# Minibinder variants against a Streptomyces Crp/Fnr family regulator

The target is a Crp/Fnr family transcriptional regulator from Streptomyces, or possibly one domain of it.

Target sequence: MTTSAFAELQSDGIHRPFRPREQMLRQGDDGTHVLLLTSGVARVVLGRADGTELWLAHRGPGSLLGEMAVVHGALRNAHVFAVGPCTTVLVRSDTFLRRIERRELACALYRHTLARQHEQDIAHSEQWSLPVKTRLARFLLRFVDFSTPCGQITGWTQEELARAIGASHIAVKSALKTWKASGTVEVGRRVISVNDLRALRILAGEPIT

Starting binder: MITPSMSREEQIKGFREFAEKKVPADYRDYLLSELDNYSKTDFGFRMVSELFYLYMKEYGGKEYQ

Computed backbone of the complex, before any changes:
Amino acid sequence: MTTSAFAELQSDGIHRPFRPREQMLRQGDDGTHVLLLTSGVARVVLGRADGTELWLAHRGPGSLLGEMAVVHGALRNAHVFAVGPCTTVLVRSDTFLRRIERRELACALYRHTLARQHEQDIAHSEQWSLPVKTRLARFLLRFVDFSTPCGQITGWTQEELARAIGASHIAVKSALKTWKASGTVEVGRRVISVNDLRALRILAGEPIT
Amino acid sequence: MITPSMSREEQIKGFREFAEKKVPADYRDYLLSELDNYSKTDFGFRMVSELFYLYMKEYGGKEYQ
């Protein structure tokens, strides 16, 4: 369905292959084109000011890449890399914008954009409008295993948590130390137990219920 | 067949077998290194699983569909 929704773009662009690990789109570049991924897998990566990287997503065939910079008239907000060999159709931004004015393609782009809304929220958290504690709390809530009485998140080092939320290791360590002292969490070997889920939800910015 | 209900160890074994059987030799070792390097954490395993499910959709045939 998604491939057929964007099929018109294939006739409007040129074949552009990418080698394994090749950079397909660079964060900070102008939105001069989009890529329709026709084979292979791409990885979306957010580079941080402190030099760390956050893997946002993988994209398979039928995915439209780089459309947000073109639609918003803004800079690329993430890197995109070929994982293995990829083939794409490259469509220039003016051609793409002309095509999205057609009702069918505009509707497909709207549905596509809604599906990516969560990823845009993650990308924007790097503007430091959200405190590290808020970002960490939101991340932990996504992975809590509610099948246990207090909920657990397993298999994470503090360095990996920091990478996942775009924070320093020191900031994550400090936040967890504070929450351990308040009884909100317990921190063990590769496990975080949530002892006070209501407190964690408040830290994440959720309404009090 | 590989399912989310399997243990992580079982899923990793299945992903390795898929890569060895179905992924072109040109980048098979790269995918196996991603599996080895990033399957030690829940986040890493989720991301690597997503990567492998996409490759299985593309290269896997009926056996992995």

All structures and binding effects described here are computed predictions, and none has been measured.

## Helix 3 and the neighbouring helices

With Y53→R, the binder is predicted to grip the target better than the starting design does. Position 53 lies in binder helix 3, and neither tyrosine nor arginine keeps a steady contact with the target. The binder settles into a different pose, so the benefit may be indirect. This variant becomes the best design so far, and R53 carries forward.

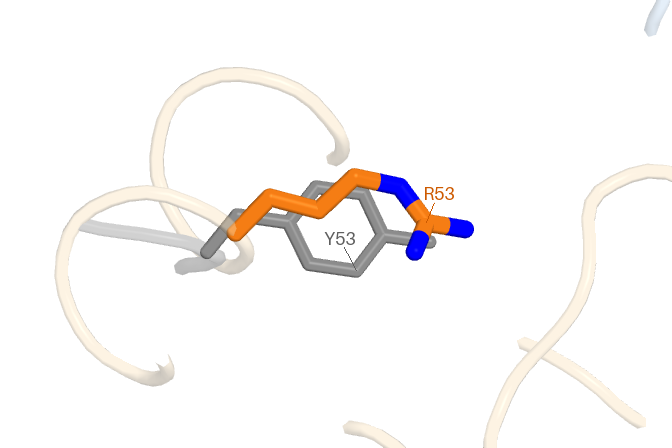
Binder Y53→R, with the old side chain gray and the new one orange; target residues, blue in close-ups, are too distant to appear here. In every panel, a dashed line is a polar contact in that particular model; only those that persist from model to model count as bonds in the text.

The Y38→Q variant is predicted to bind far less tightly than the best design so far. Binder Y38, in helix 2, rests against target W55, whereas the glutamine variant has no reliable placement on the target. Losing the packing between two aromatic rings may be more than this version of the binder can tolerate. Y38 stays.

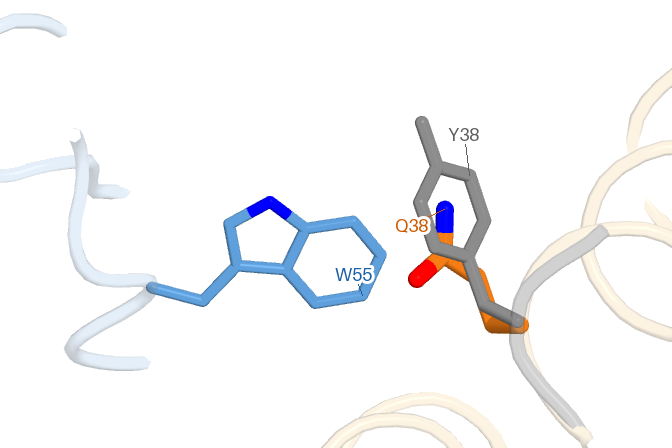
Binder Y38→Q beside target W55.

My read on R8→S with R46→I is a large predicted loss in affinity. Neither binder arginine, R8 in helix 1 or R46 in helix 3, touches the target consistently in the best design so far, yet the variant yields no dependable complex. The contacts do not explain this, and neither replacement can be blamed alone. Both arginines stay.

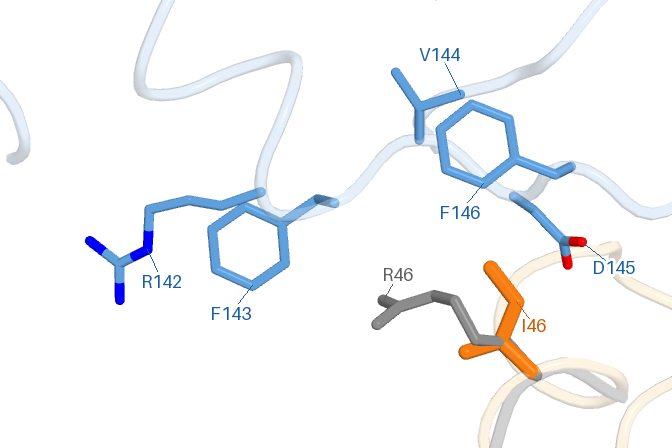
Binder R46→I, overlaid on the earlier design's pose, near target R142, F143, V144, D145 and F146.

In the calculations, F43→Y leaves binding about unchanged. Either ring, early in binder helix 3, lies against target L54, and tyrosine adds a hydrogen bond to the backbone of target W55. As the pose shifts, binder Y27 gains contact with target G40, and binder Y30 trades target R21 for G84 and P85. However, binder Y55 and E58 lose their hydrogen bonds to the backbones of target G84 and G40, respectively. The gains and losses plausibly cancel, and F43 stays.

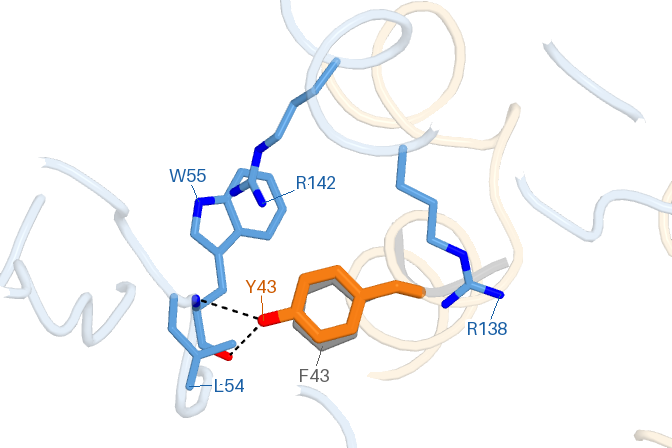
Binder F43→Y among target L54, W55, R138 and R142, with the old binder overlaid on the new pose.

## Along the target strand from L54 to H58

V23→I with E50→Q makes what is predicted to be a much better binder. Position 23, in a binder loop, has no lasting target contact before or after. In helix 3, Q50 does what glutamate did, lying against target H58 and hydrogen bonding to both its side chain and its backbone. The pose shifts and binder E58 gains packing against target S39, but these contacts do not reveal which replacement matters. Both carry forward.

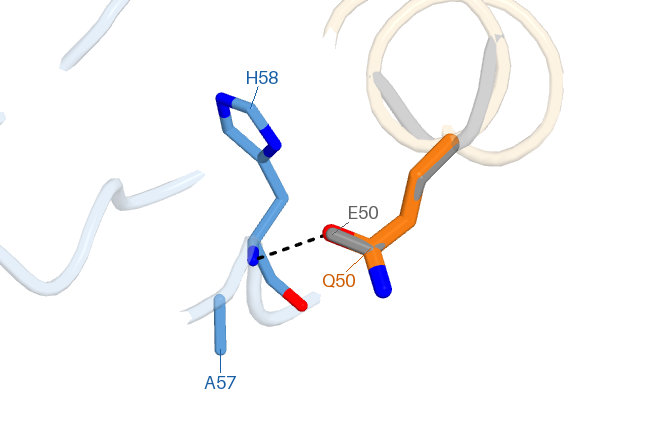
Binder E50→Q beside target A57 and H58, with the old binder overlaid on the new pose.

In the modelled complex, the Y38→Q variant now binds about as favorably as the best design so far. Glutamine leans on target W55 just as tyrosine does. The same replacement was very costly before I23 and Q50 arrived, so the need for a ring here appears to depend on the rest of the binder. Y38 is retained.

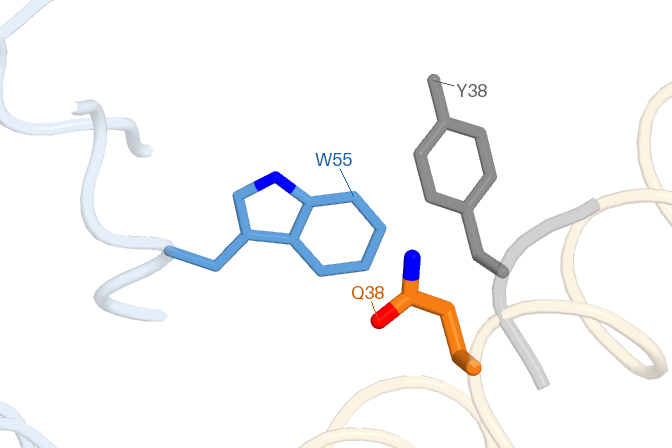
Binder Y38→Q next to target W55.

With F43→Q and M47→Y, the binder is expected to grip the target far worse. Binder F43 covers target L54, while binder M47, one helical turn along, fits against target W55, A57 and H58 and makes a backbone hydrogen bond to that histidine. The variant has no trustworthy pose. Glutamine may be too polar for the leucine, or tyrosine too bulky and rigid for methionine's place, but the effects cannot be separated. Neither replacement is kept.

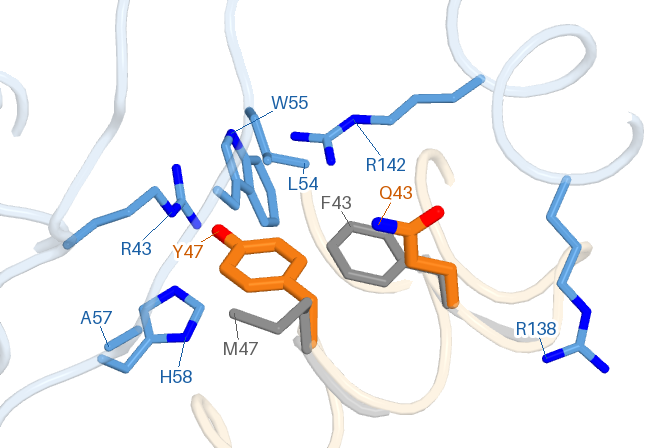
Binder M47→Y and F43→Q, overlaid on the earlier design's pose, with target R43, L54, W55, A57, H58, R138 and R142.

## The surface around target G40 and V41

The L54→K variant is predicted to bind much less tightly than the best design so far. Binder L54, in helix 3, nestles against target V41, H58, R59 and G60. With lysine, no convincing bound arrangement emerges. A likely reason is that this patch suits a compact nonpolar side chain, while a long, charged one would have to give up contact with water. The leucine stays.

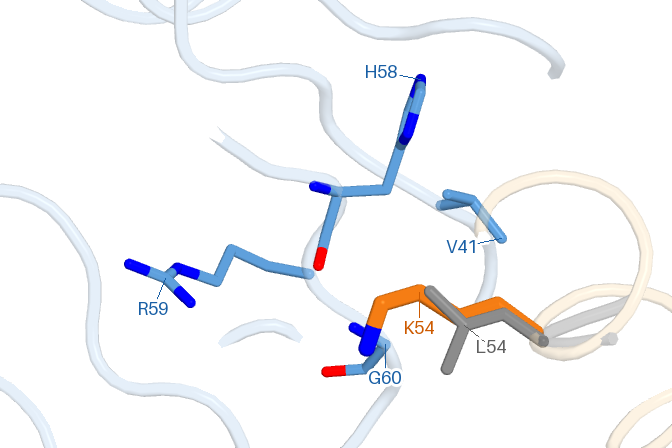
Binder L54→K, overlaid on the earlier design's pose, with target V41, H58, R59 and G60.

For L54→F, I read the prediction as a large loss in affinity. The binder's leucine has a defined seat against target V41 and H58 through G60, but the phenylalanine variant cannot be placed with confidence. Since phenylalanine is also nonpolar, size and shape seem to matter here as well as hydrophobicity. The leucine again stays.

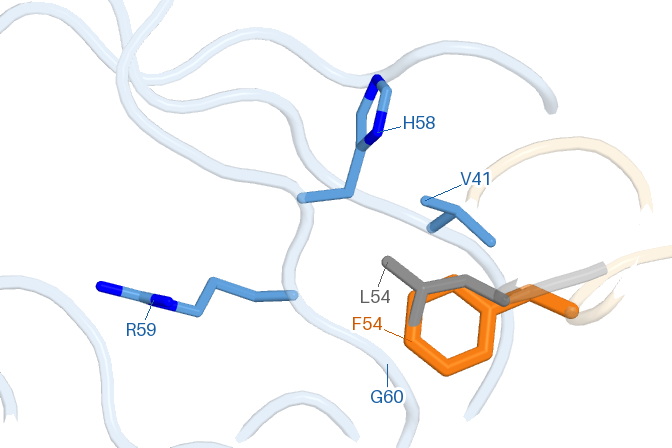
Binder L54→F with target V41, H58, R59 and G60.

The calculations have E58→L weakening binding sharply. Binder E58, late in helix 3, touches target S39 and hydrogen bonds to the backbone of target G40. Leucine rests against target G40 and P61 instead, but its side chain cannot form a hydrogen bond. The new packing apparently fails to make up for that polar link, and the replacement is dropped.

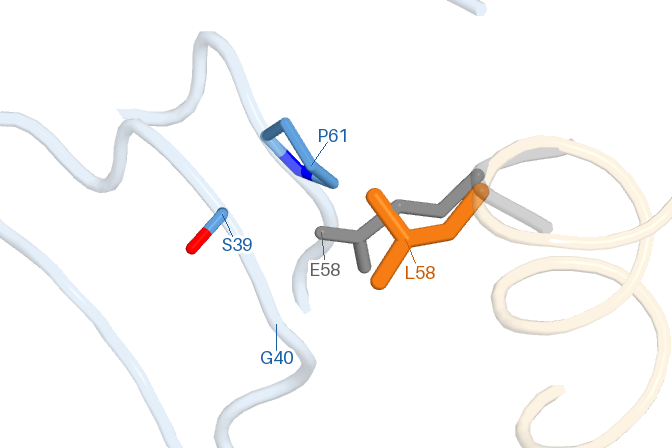
Binder E58→L near target S39, G40 and P61, with the old binder overlaid on the new pose.

E58→Q gives a better binder, by prediction. Glutamine lies against target G40 and P61, as leucine did, while preserving the hydrogen bond to the G40 backbone. Taken together, the three side chains suggest that this bond matters and that a negative charge is unnecessary. A neutral amide may also be easier to draw out of water. Q58 joins the best design so far.

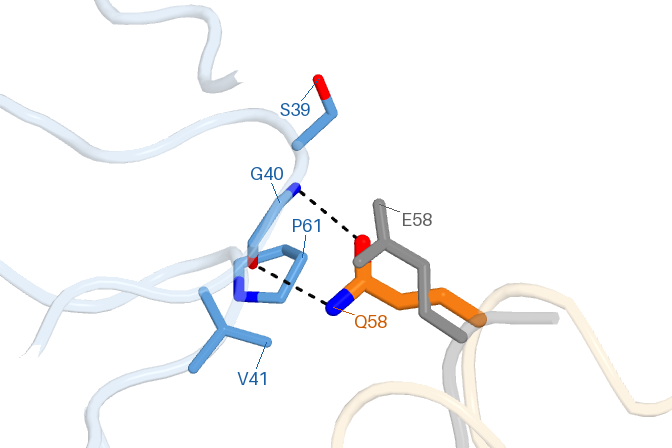
Binder E58→Q with target S39, G40, V41 and P61.

## The contact face of helix 3

In the modelled complex, the variant combining F43→T and L54→Q binds far less favorably than the best design so far. The short threonine loses the contact that binder F43 makes with target L54. Glutamine at binder position 54 still reaches target V41 but gives up H58, R59 and G60. Thinner nonpolar packing at both sites probably accounts for the loss, though each one's share is unknown. Neither replacement carries forward.

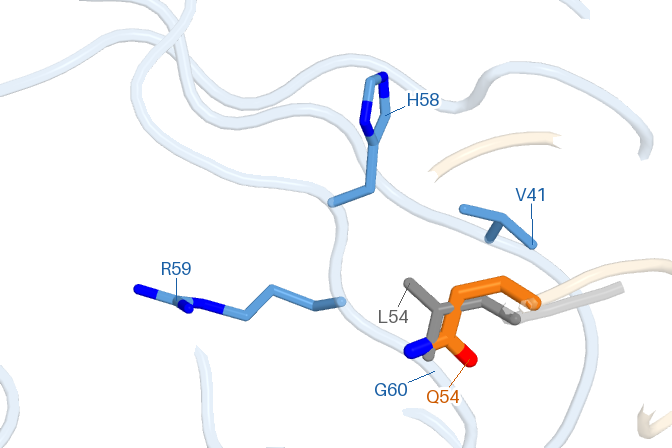
Binder L54→Q with target V41, H58, R59 and G60.

With Q50→E, which restores the starting residue, the predicted grip on the target is about the same. Glutamate keeps the packing and both hydrogen bonds with target H58, and binder F43 picks up a contact with target R142. Charge at position 50 thus seems to matter little in this setting. That hints at a role for V23→I in the earlier gain, although it is untested alone and binder position 58 has since changed. Q50 stays.

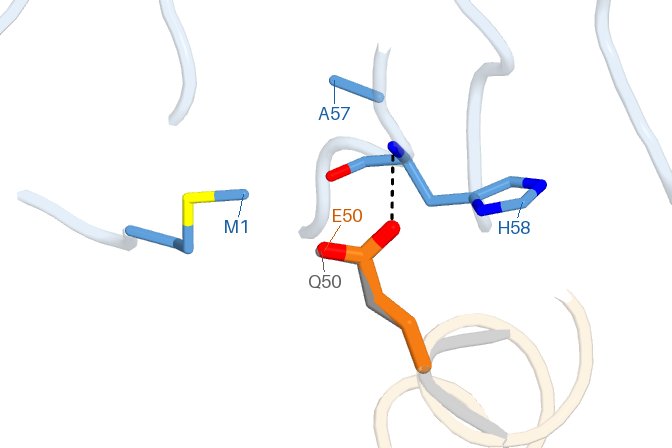
Binder Q50→E near target M1, A57 and H58, with the old binder overlaid on the new pose.

## The flanks of the interface

The Y27→R variant is computed to bind far less tightly than the best design so far. From a binder loop, Y27 spreads across target P20, G84 and P85, whereas arginine reaches only P85. Aromatic rings often stack well against proline, and a flexible, charged side chain is probably a poor substitute on this surface. Y27 stays.

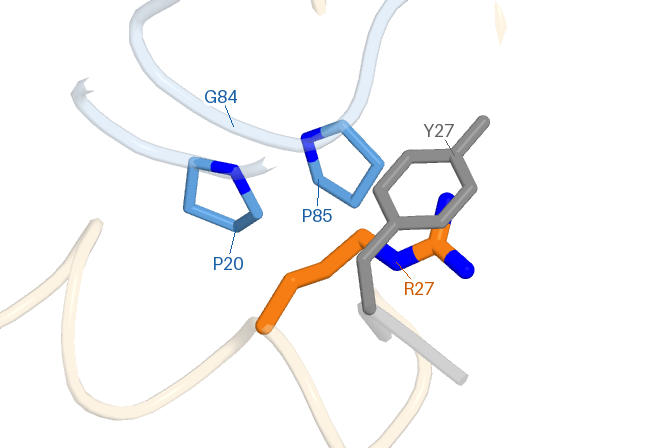
Binder Y27→R with target P20, G84 and P85.

My read on E34→N with R46→Y is a steep drop in predicted affinity. Binder E34, in helix 2, forms a salt bridge with target R43 and touches target W55, while binder R46 only grazes target I122. The variant finds no reliable pose. Asparagine is shorter and uncharged, so losing the salt bridge is a plausible cause. However, both variants that replace R46 fare badly, and neither isolates its effect. E34 and R46 stay.

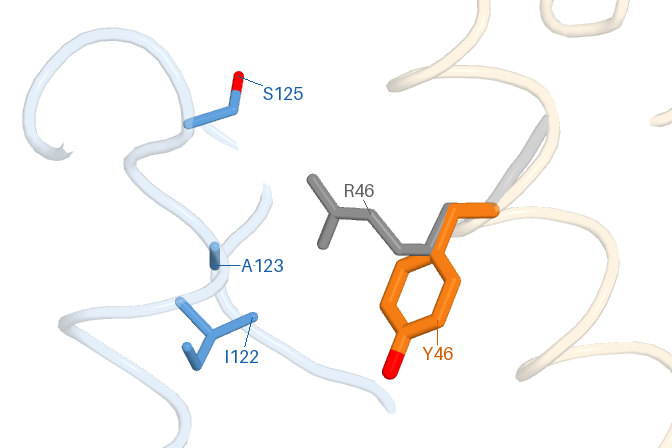
Binder R46→Y, overlaid on the earlier design's pose, near target I122, A123 and S125.

## The interface as a whole

The best design overall carries V23→I, E50→Q, Y53→R and E58→Q. It is predicted to bind far better than the starting binder, and its interface is modelled with confidence.

Final binder: MITPSMSREEQIKGFREFAEKKIPADYRDYLLSELDNYSKTDFGFRMVSQLFRLYMKQYGGKEYQ

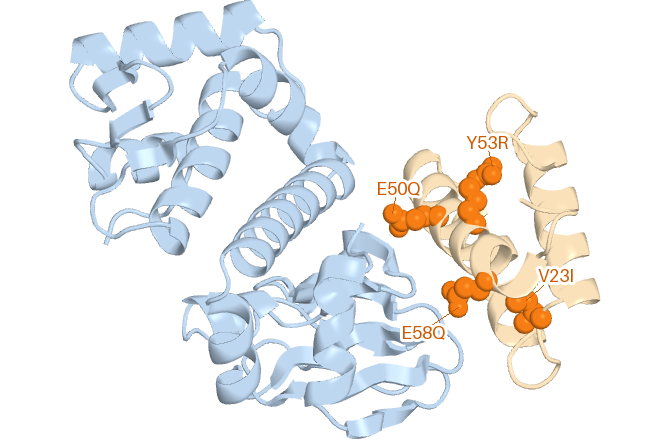
The whole final complex, with the target pale blue, the binder pale orange and the side chains that differ from the start as orange spheres.

The predictions favor a binder that lays helix 3 along the target strand from L54 to R59, presenting nonpolar side chains at binder F43, M47, L51 and L54. Leucine suits binder position 54, where both lysine and phenylalanine are very costly. Polar residues complete this face: glutamine or glutamate at binder position 50 hydrogen bonds to target H58, and glutamine at 58 is the best of the residues tried against the target G40 backbone. Binder Y55 bonds to the target G84 backbone, though it, like L51, is never varied.

On the flanks, the models favor an aromatic ring at binder position 27 against target P20 and P85, and they retain an acidic residue at 34 opposite target R43. Tyrosine is the safer partner for target W55 at binder position 38, since glutamine is tolerated in only one of two settings. Binder I23 and R53 are worth keeping despite having no steady target contact.

The predictions argue against charge or extra bulk at binder position 54, losing the hydrogen bond at 58, and arginine at 27. They also caution against replacing binder R8, E34, R46 or M47, or removing the ring at 43, although that evidence comes only from paired replacements.